# Editing a nanobody against CSEP0319

The target is CSEP0319, a putative effector protein from Blumeria: MKIGTVILFFGLPLVSSMFGRPSGPDCRATGITAKCHNVNFSSSRIEKAMKKAMKVYKLPRGLWEQNELSYIGYHPENGHEICYPLTMTRNEITESGGIQAFVYLNQVCRFSTVMQMFSDGQFTTHNDCEIIRK

Our starting nanobody, numbered sequentially along the chain: EVQLQASGGGLVQAGGSLRLSCAASGSILDIYSMAWYRQSPGKERELVAKSTKGGNTYADSVKGRFTISNDAAKNTVDLQMNSLKPEDTAVYYCNAVYLKEDDDEYALPIVWGQGTQVTVSS

This is the structural model for those sequences.
């Protein structure tokens, strides 16, 4: 049989991925805080949203948007990126005037960024939140 | 969960009018905004008009021709489109930002309706 078990040969990128994959915990945002307007999102809050996003990611693609997961696109350095909403307390929503905040991550649950939107009376644009790394 | 149903598209000659309607249904705690977007072939989806508790906003290209209005009792938003031009040809989408409770916390997710085709002939 020729190496047309080439499927196994084409699995070499997966093997290379195994050897070259960064080791580290999935769905971790250790040392990361995001400041969106007057709301601060701690690492644990970011991680909670990332874990919820990955539960939805395991569903069929047709179910993502109704479960609040959005596909952003392919990024050469991060792969397939998705975003998922962050939760807030009632006071945080009221005091911020109703910001929307979203965590961006890739398909292996690696943190990318947090973005915010304001829906109040103006055209909505996505703006970066301030990302603080320790 | 909240669902949006959009309707009212069609074919119309230039200078004509259409009225689009979008209704939100489901478990609705509060709606922060409802908006109309449009997407022409080969272009990105763009905001056309948005209704919030603080008022209405419009894209420059539609000001004076389009009017967004809402009925909070029915959770609907309409887009009255007058003086239509061929450049208004697009698939029109509505969306809403609503308050969702999640594990004793809250989020402001976006929900989208299905598109409705508007075609304006010369």
């Amino acid at each position: 049989m020729k190496i047309g078990t080439v499927i196994l040969f084409f699995g070499l990128p997966l093997v290379s991925s195994m050897f070259g994959r960064p080791s580290g915990p999935d769905c971790r945002a250790t040392g990361i805080t995001a400041k969106c307007h007057n709301v601060n999102f701690s690492s644990s809050r970011i991680e909670k949203a990332m874990k919820k996003a990955m539960k939805v990611y395991k569903l069929p693609r047709g179910l993502w948007e109704q479960n609040e997961l959005s596909y952003i696109g392919y990024h050469p350095e991060n792969g397939h990126e998705i975003c998922y909403p962050l939760t807030m307390t009632r006071n945080e929503i009221t005091e911020s005037g109703g910001i929307q905040a979203f965590v961006y991550l890739n398909q292996v649950c690696r943190f990318s960024t947090v973005m915010q939107m304001f829906s109040d009376g103006q055209f909505t644009t996505h703006n970066d939140c301030e990302i603080i790394r320790k | 969960e909240v669902q949006l149903q959009a309707s009212g598209g069609g074919l119309v000659q230039a200078g004509g009018s259409l009225r689009l309607s979008c209704a939100a249904s489901g478990s609705i705690l509060d709606i922060y905004s409802m908006a109309w977007y449009r997407q022409s072939p080969g272009k990105e989806r763009e905001l056309v008009a948005k209704s919030t508790k603080g008022g209405n906003t419009y894209a420059d290209s539609v000001k004076g021709r389009f009017t967004i209005s809402n009925d909070a009792a029915k959770n609907t938003v309409d887009l009255q489109m007058n003086s239509l031009k061929p450049e208004d040809t697009a698939v029109y989408y509505c969306n809403a930002v609503y308050l969702k409770e999640d594990d004793d916390e809250y989020a402001l997710p976006i929900v989208w309706g299905q598109g409705t085709q508007v075609t304006v002939s010369s």

All structures and binding changes here are computed predictions, with nothing measured.

1. Let's talk about Y106->V, in the binder's CDR3. It is predicted to hurt binding badly. The tyrosine lies against the target's R90 and I93 while its backbone hydrogen-bonds to that of M88. With valine, the model cannot place the binder reliably, perhaps because so short a side chain cannot cover that surface. We keep the starting sequence as the working design.

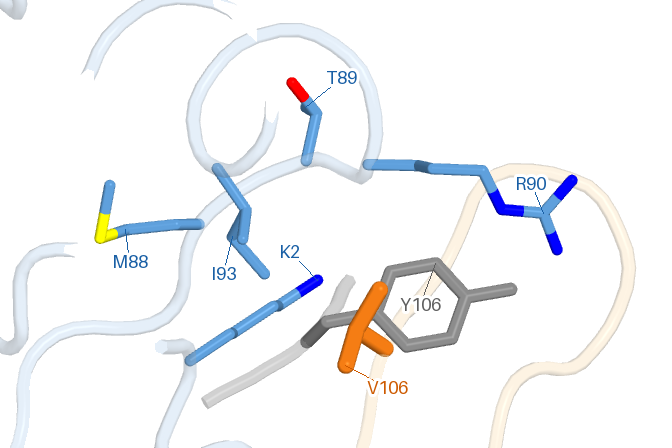
Y106->V near target M88, R90 and I93, with the old side chain gray, the new one orange and target residues blue. Here and below, any dashes link polar atoms that lie close in one sampled model; the text counts only contacts that most of the models share.

2. The next mutant combines S33->H in CDR1, T52->Y and T57->L in CDR2, and P109->H in CDR3. Its complex is predicted to be far weaker than the working design's. The two threonines originally meet the target's G121, T52 through a hydrogen bond to its backbone, while S33 grazes target S119 and P109 rests on E68. No dependable pose remains. The larger side chains may crowd the interface, but we cannot single one out.

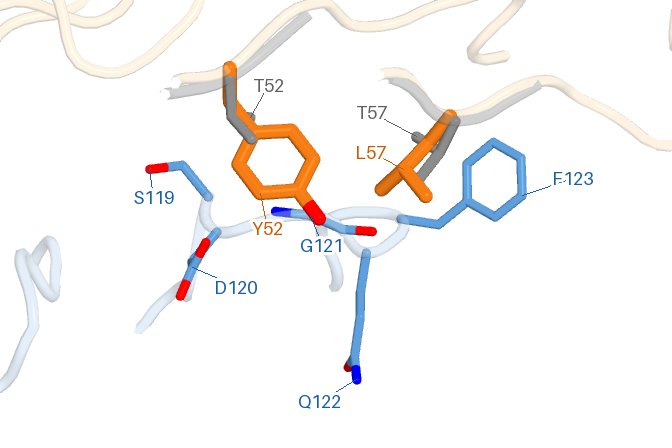
T52->Y and T57->L, laid onto the earlier pose beside target S119 through F123.

3. Predicted affinity after G54->N, D103->Y, E105->T and Y106->I stands far below that of the working design. G54 in CDR2 only brushes the target's D120, but D103 forms a salt bridge with target K52, and E105 a hydrogen bond with T87. The mutant gives up both acids along with the ring at 106, and its placement becomes uncertain.

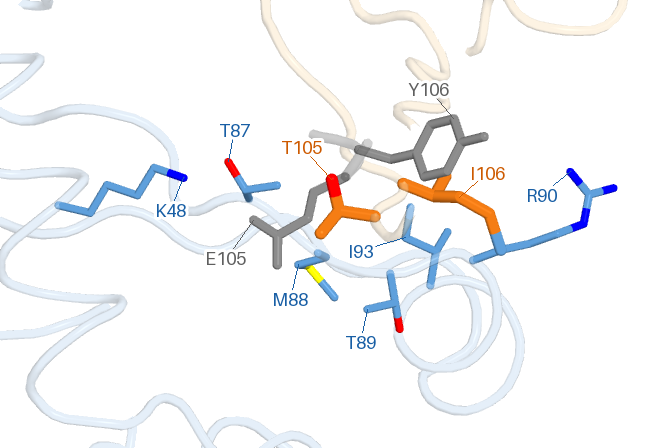
Y106->I and E105->T near target T87, M88, R90 and I93.

4. In terms of binding the target, T57->N, A59->L, V97->Q and Y106->S presumably make the binder far inferior to the working design. Originally T57 meets target G121, A59 skims F123, and V97 leans on Q100. Again the model finds no convincing arrangement. Losing Y106 could be enough, given the first mutant, though the other edits may contribute.

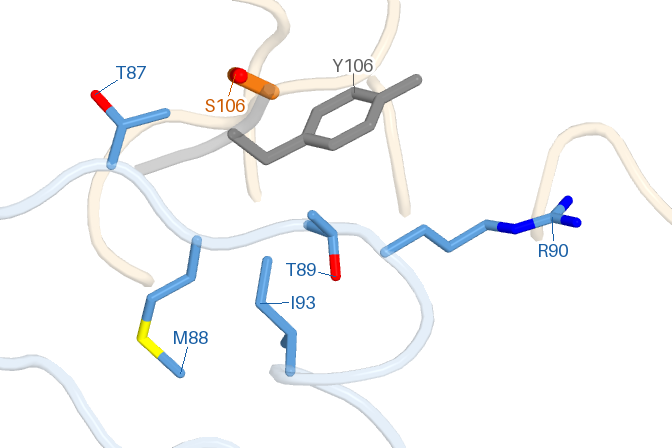
Y106->S near target M88, R90 and I93.

5. Let's turn to A107->I, in CDR3. It is predicted to help binding greatly. Alanine reaches only the target's T87, whereas isoleucine also reaches E68 and P85. The pose shifts: binder K50 gains contact with target D120, while binder V97, Y98 and I110 let go of target Q100, E68 and F102, respectively. The larger hydrophobic side chain likely fills space that alanine leaves empty. This mutant becomes the working design.

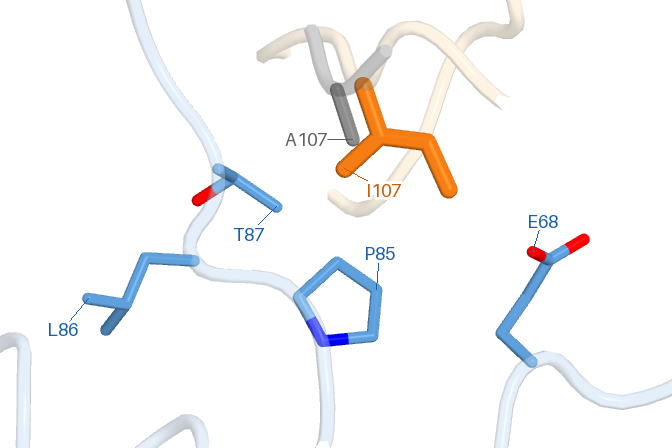
A107->I beside target E68, P85 and T87.

6. The complex with the I107->T mutant is expected to hold together far less tightly than the working design's. The isoleucine's fit against target E68, P85 and T87 gives way to an uncertain pose. Threonine is branched too, but smaller and polar, so branching alone seems insufficient and nonpolar bulk appears to matter. We keep isoleucine.

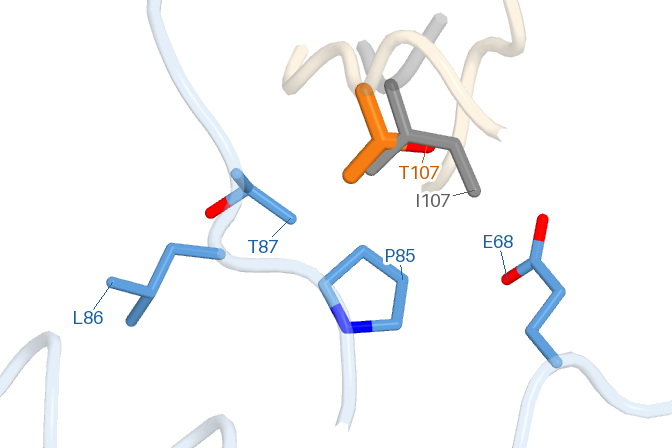
I107->T beside target E68, P85 and T87.

7. Computed affinity after L99->M, in CDR3, stands about level with that of the working design. Leucine only grazes target R90 and I93, while the flexible methionine settles against R90. Binder D30 and E105 also gain salt bridges, to target R90 and R45 respectively. These extra contacts bring no clear benefit, and leucine stays.

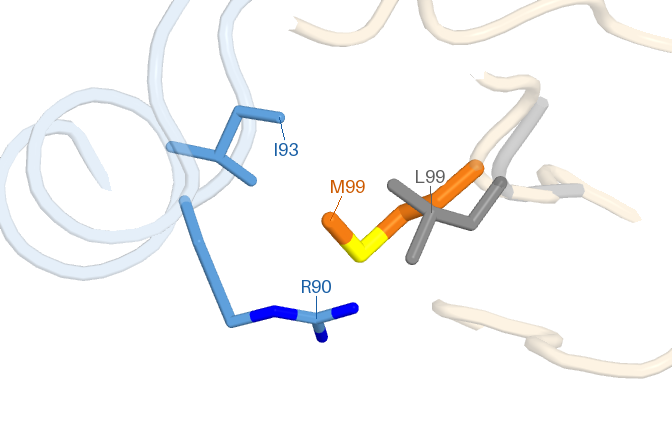
L99->M beside target R90 and I93.

8. For binding the target, K100->W presumably leaves us with a far poorer binder than the working design. This CDR3 lysine forms a salt bridge with the target's E68. Tryptophan removes the charge and adds a bulky ring, and either could explain why the model no longer settles on a pose.

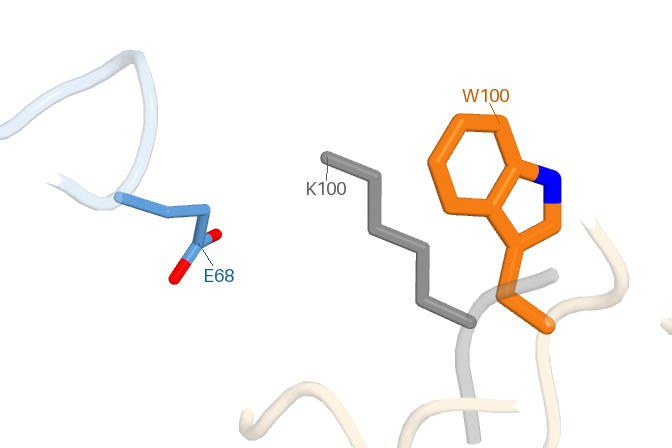
K100->W beside target E68.

9. Let's talk about G55->T with P109->K. Together they are predicted to help binding. Position 55, in CDR2, makes no lasting target contact before or after. At 109, a proline that hardly reaches target E68 becomes a lysine that lies against it and forms a salt bridge. Binder D30 and L99 also engage target R90, and binder Y32 hydrogen-bonds to the backbone of G98. The new charge pair is a plausible cause, though it is not tested alone. Both edits join the working design.

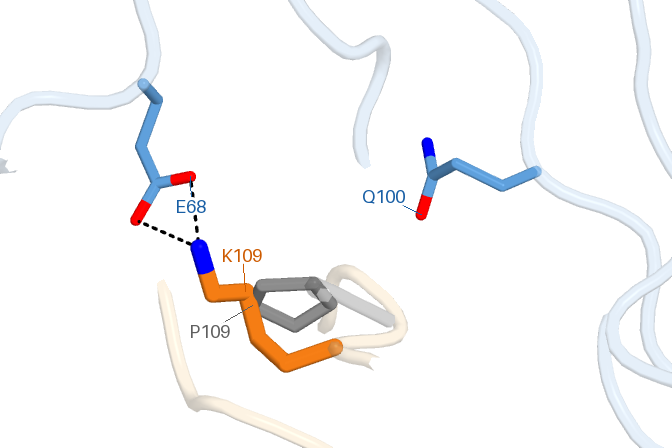
P109->K near target E68 and Q100.

10. The I110->S mutant is predicted to bind about as tightly as the working design. At this end of CDR3, isoleucine rests against target S119; serine instead hydrogen-bonds to the backbone of G121 and touches F123. That looks like an even trade, so we leave the working design alone.

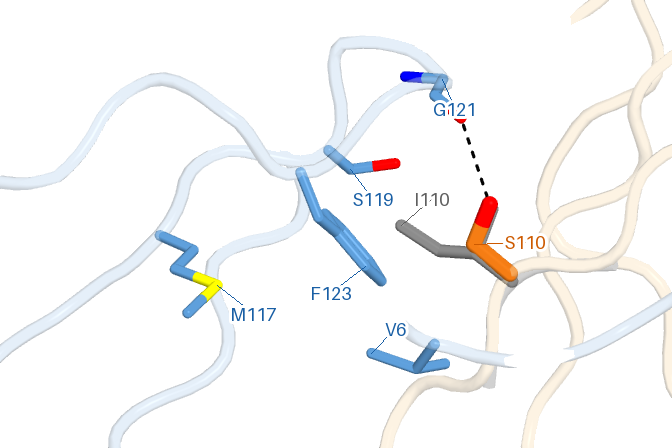
I110->S near target S119, G121 and F123.

11. Modelled affinity after Y32->I, Y106->L, L108->F and K109->R falls far below that of the working design. Binder Y32 and L108 normally share the surface at target I93 and G98, with Y32 also hydrogen-bonding to the backbone of G97 and G98. Y106 holds target M88 and R90, and K109 pairs with E68. The mutant has no trustworthy pose. Arginine keeps the charge, so suspicion falls more on the reshaped hydrophobic contacts, without settling which.

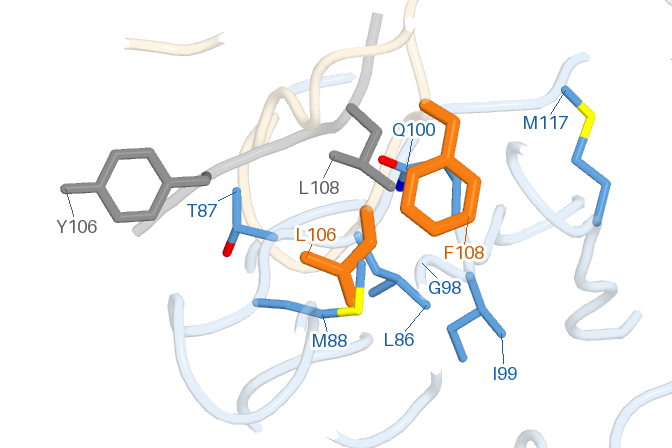
L108->F and Y106->L, laid onto the earlier pose near target M88, G98 and Q100.

12. As a partner for the target, the mutant with Y32->L, D102->M, D103->E and E105->Y is presumably far inferior to the working design. The pose shifts, and L32 only skims target R90 and T94. The aspartates' salt bridges to target K48 and K52 disappear, although E103 is still acidic. Binder Y105 finds target K52, T87 and Y84, but that apparently cannot make up for the losses.

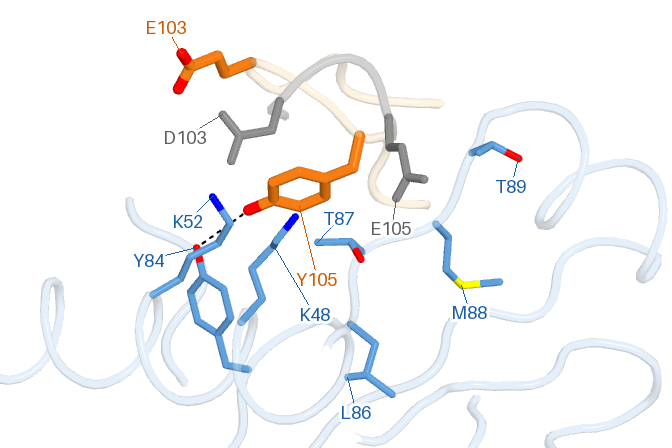
E105->Y and D103->E near target K48, K52, Y84 and T87.

13. Now consider I28->N, K53->G, L99->M and I110->S. The combination is predicted to help binding. Neither N28 in CDR1 nor G53 in CDR2 holds onto the target, and the old K53 only brushes target T94. M99 keeps leucine's contacts with target R90 and I93, while S110 again trades S119 for G121 and F123. In the binder's framework, Y37 and R45 pick up target Q122. Since the edits at 99 and 110 each look neutral alone, the contacts do not tell us where the gain comes from. We carry all four forward.

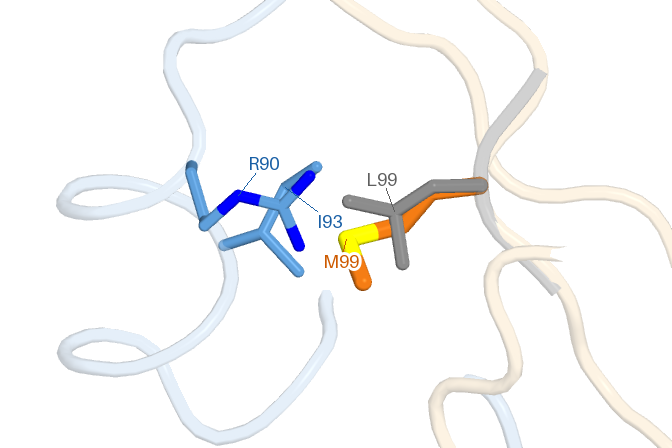
L99->M beside target R90 and I93.

14. The complex with the K100->Q, D103->V, Y106->H and S110->P mutant is computed to be far weaker than the working design's. Q100 loses the salt bridge to target E68, V103 loses those to K48 and K52, and P110 cannot donate a hydrogen bond to G121. H106 loses the hydrogen bond to target R90 but preserves the contacts with M88, R90 and I93. A ring there may help hold the pose, while the combined polar losses probably weaken it.

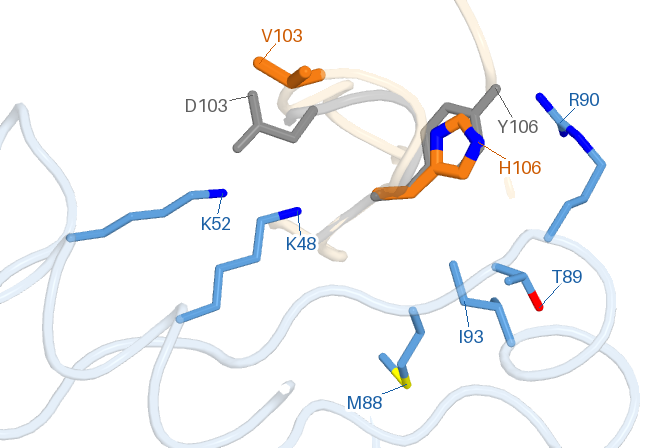
Y106->H and D103->V near target K48, K52, R90 and I93.

15. Expected affinity after D102->E and E105->G stands roughly level with that of the working design. E102 loses the salt bridge to target K52 and sits near the like-charged E68. G105 gives up most contact with target T87 through T89, but also removes an acid from beside target E92. Meanwhile binder D104 forms salt bridges with target K48 and K52, which may compensate. Neither edit is kept.

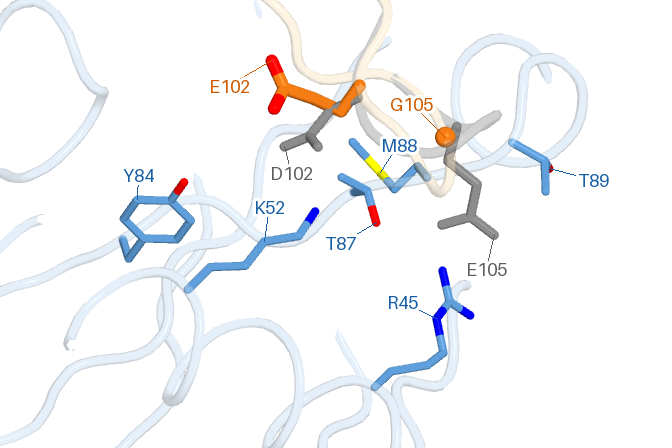
E105->G and D102->E near target K52, T87, M88 and T89.

16. In terms of binding, D30->Y with M99->V presumably makes the binder inferior to the working design. Tyrosine at 30, in CDR1, loses the salt bridge to target R90 and hardly reaches it. The shorter valine falls away from both R90 and I93. Binder K50 gains a salt bridge to target D120, but the loosened grip around R90 seems to outweigh it.

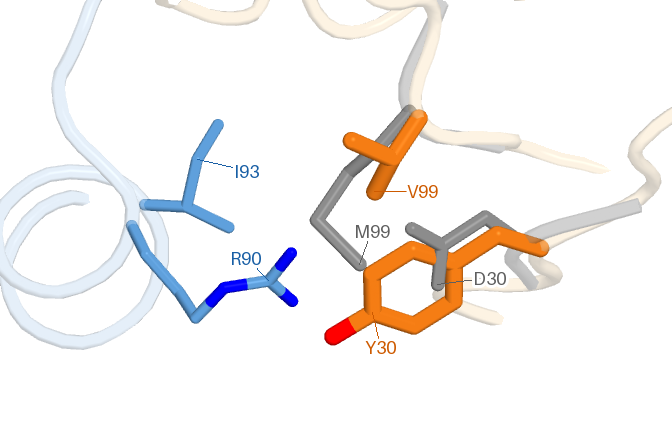
M99->V and D30->Y beside target R90 and I93.

17. Let's talk about D103->S with E105->D. The pair is predicted to leave binding about unchanged. Serine gives up the salt bridges to target K48 and K52. D105 still lies along target T87 through T89, without the hydrogen bond to T87 but also without the close approach to E92. Relief of that repulsion may offset the losses, and binder D102 remains to pair with K52. The working design stays.

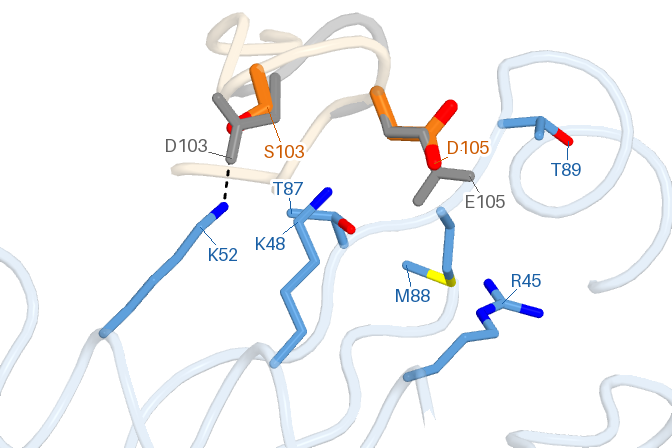
E105->D and D103->S near target K48, K52 and T87 through T89.

The best design overall is therefore mutant 13, carrying I28->N, K53->G, G55->T, L99->M, A107->I, P109->K and I110->S. It has a confidently modelled interface and is predicted to bind far better than the start.

Its sequence is: EVQLQASGGGLVQAGGSLRLSCAASGSNLDIYSMAWYRQSPGKERELVAKSTGGTNTYADSVKGRFTISNDAAKNTVDLQMNSLKPEDTAVYYCNAVYMKEDDDEYILKSVWGQGTQVTVSS

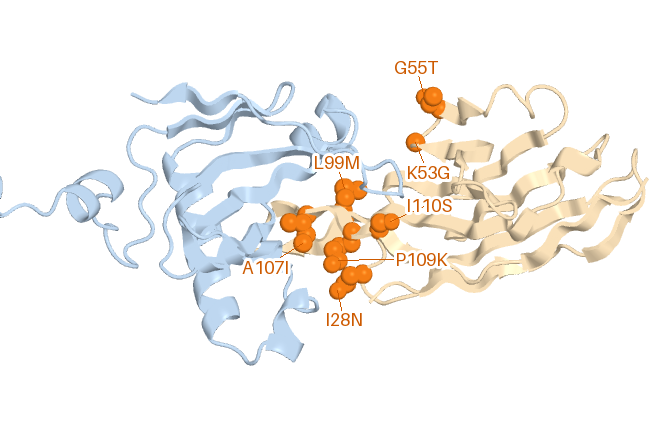
The final complex, with the target pale blue, the binder pale orange and side chains that differ from the start as orange spheres.

So what does this target want? The predictions favor an interface carried mainly by CDR3. The clearest preferences are isoleucine at binder 107, against target E68, P85 and T87; tyrosine at 106, against M88, R90 and I93; and lysine at 100, paired with E68. A second lysine at 109 probably helps. Around target R90, I93 and G98, the favored designs keep D30, Y32, L108 and either leucine or methionine at 99, though most of that evidence comes from combined edits.

The predictions also favor some negative charge among binder positions 102 to 104, facing target K48 and K52, although the exact arrangement can vary. Position 105 tolerates smaller residues in the pairs tried, and 110 accepts isoleucine or serine. They argue against replacing the ring at 106 with an aliphatic or small side chain, putting a small or polar residue at 107, swapping K100 for tryptophan, or removing several salt bridges at once.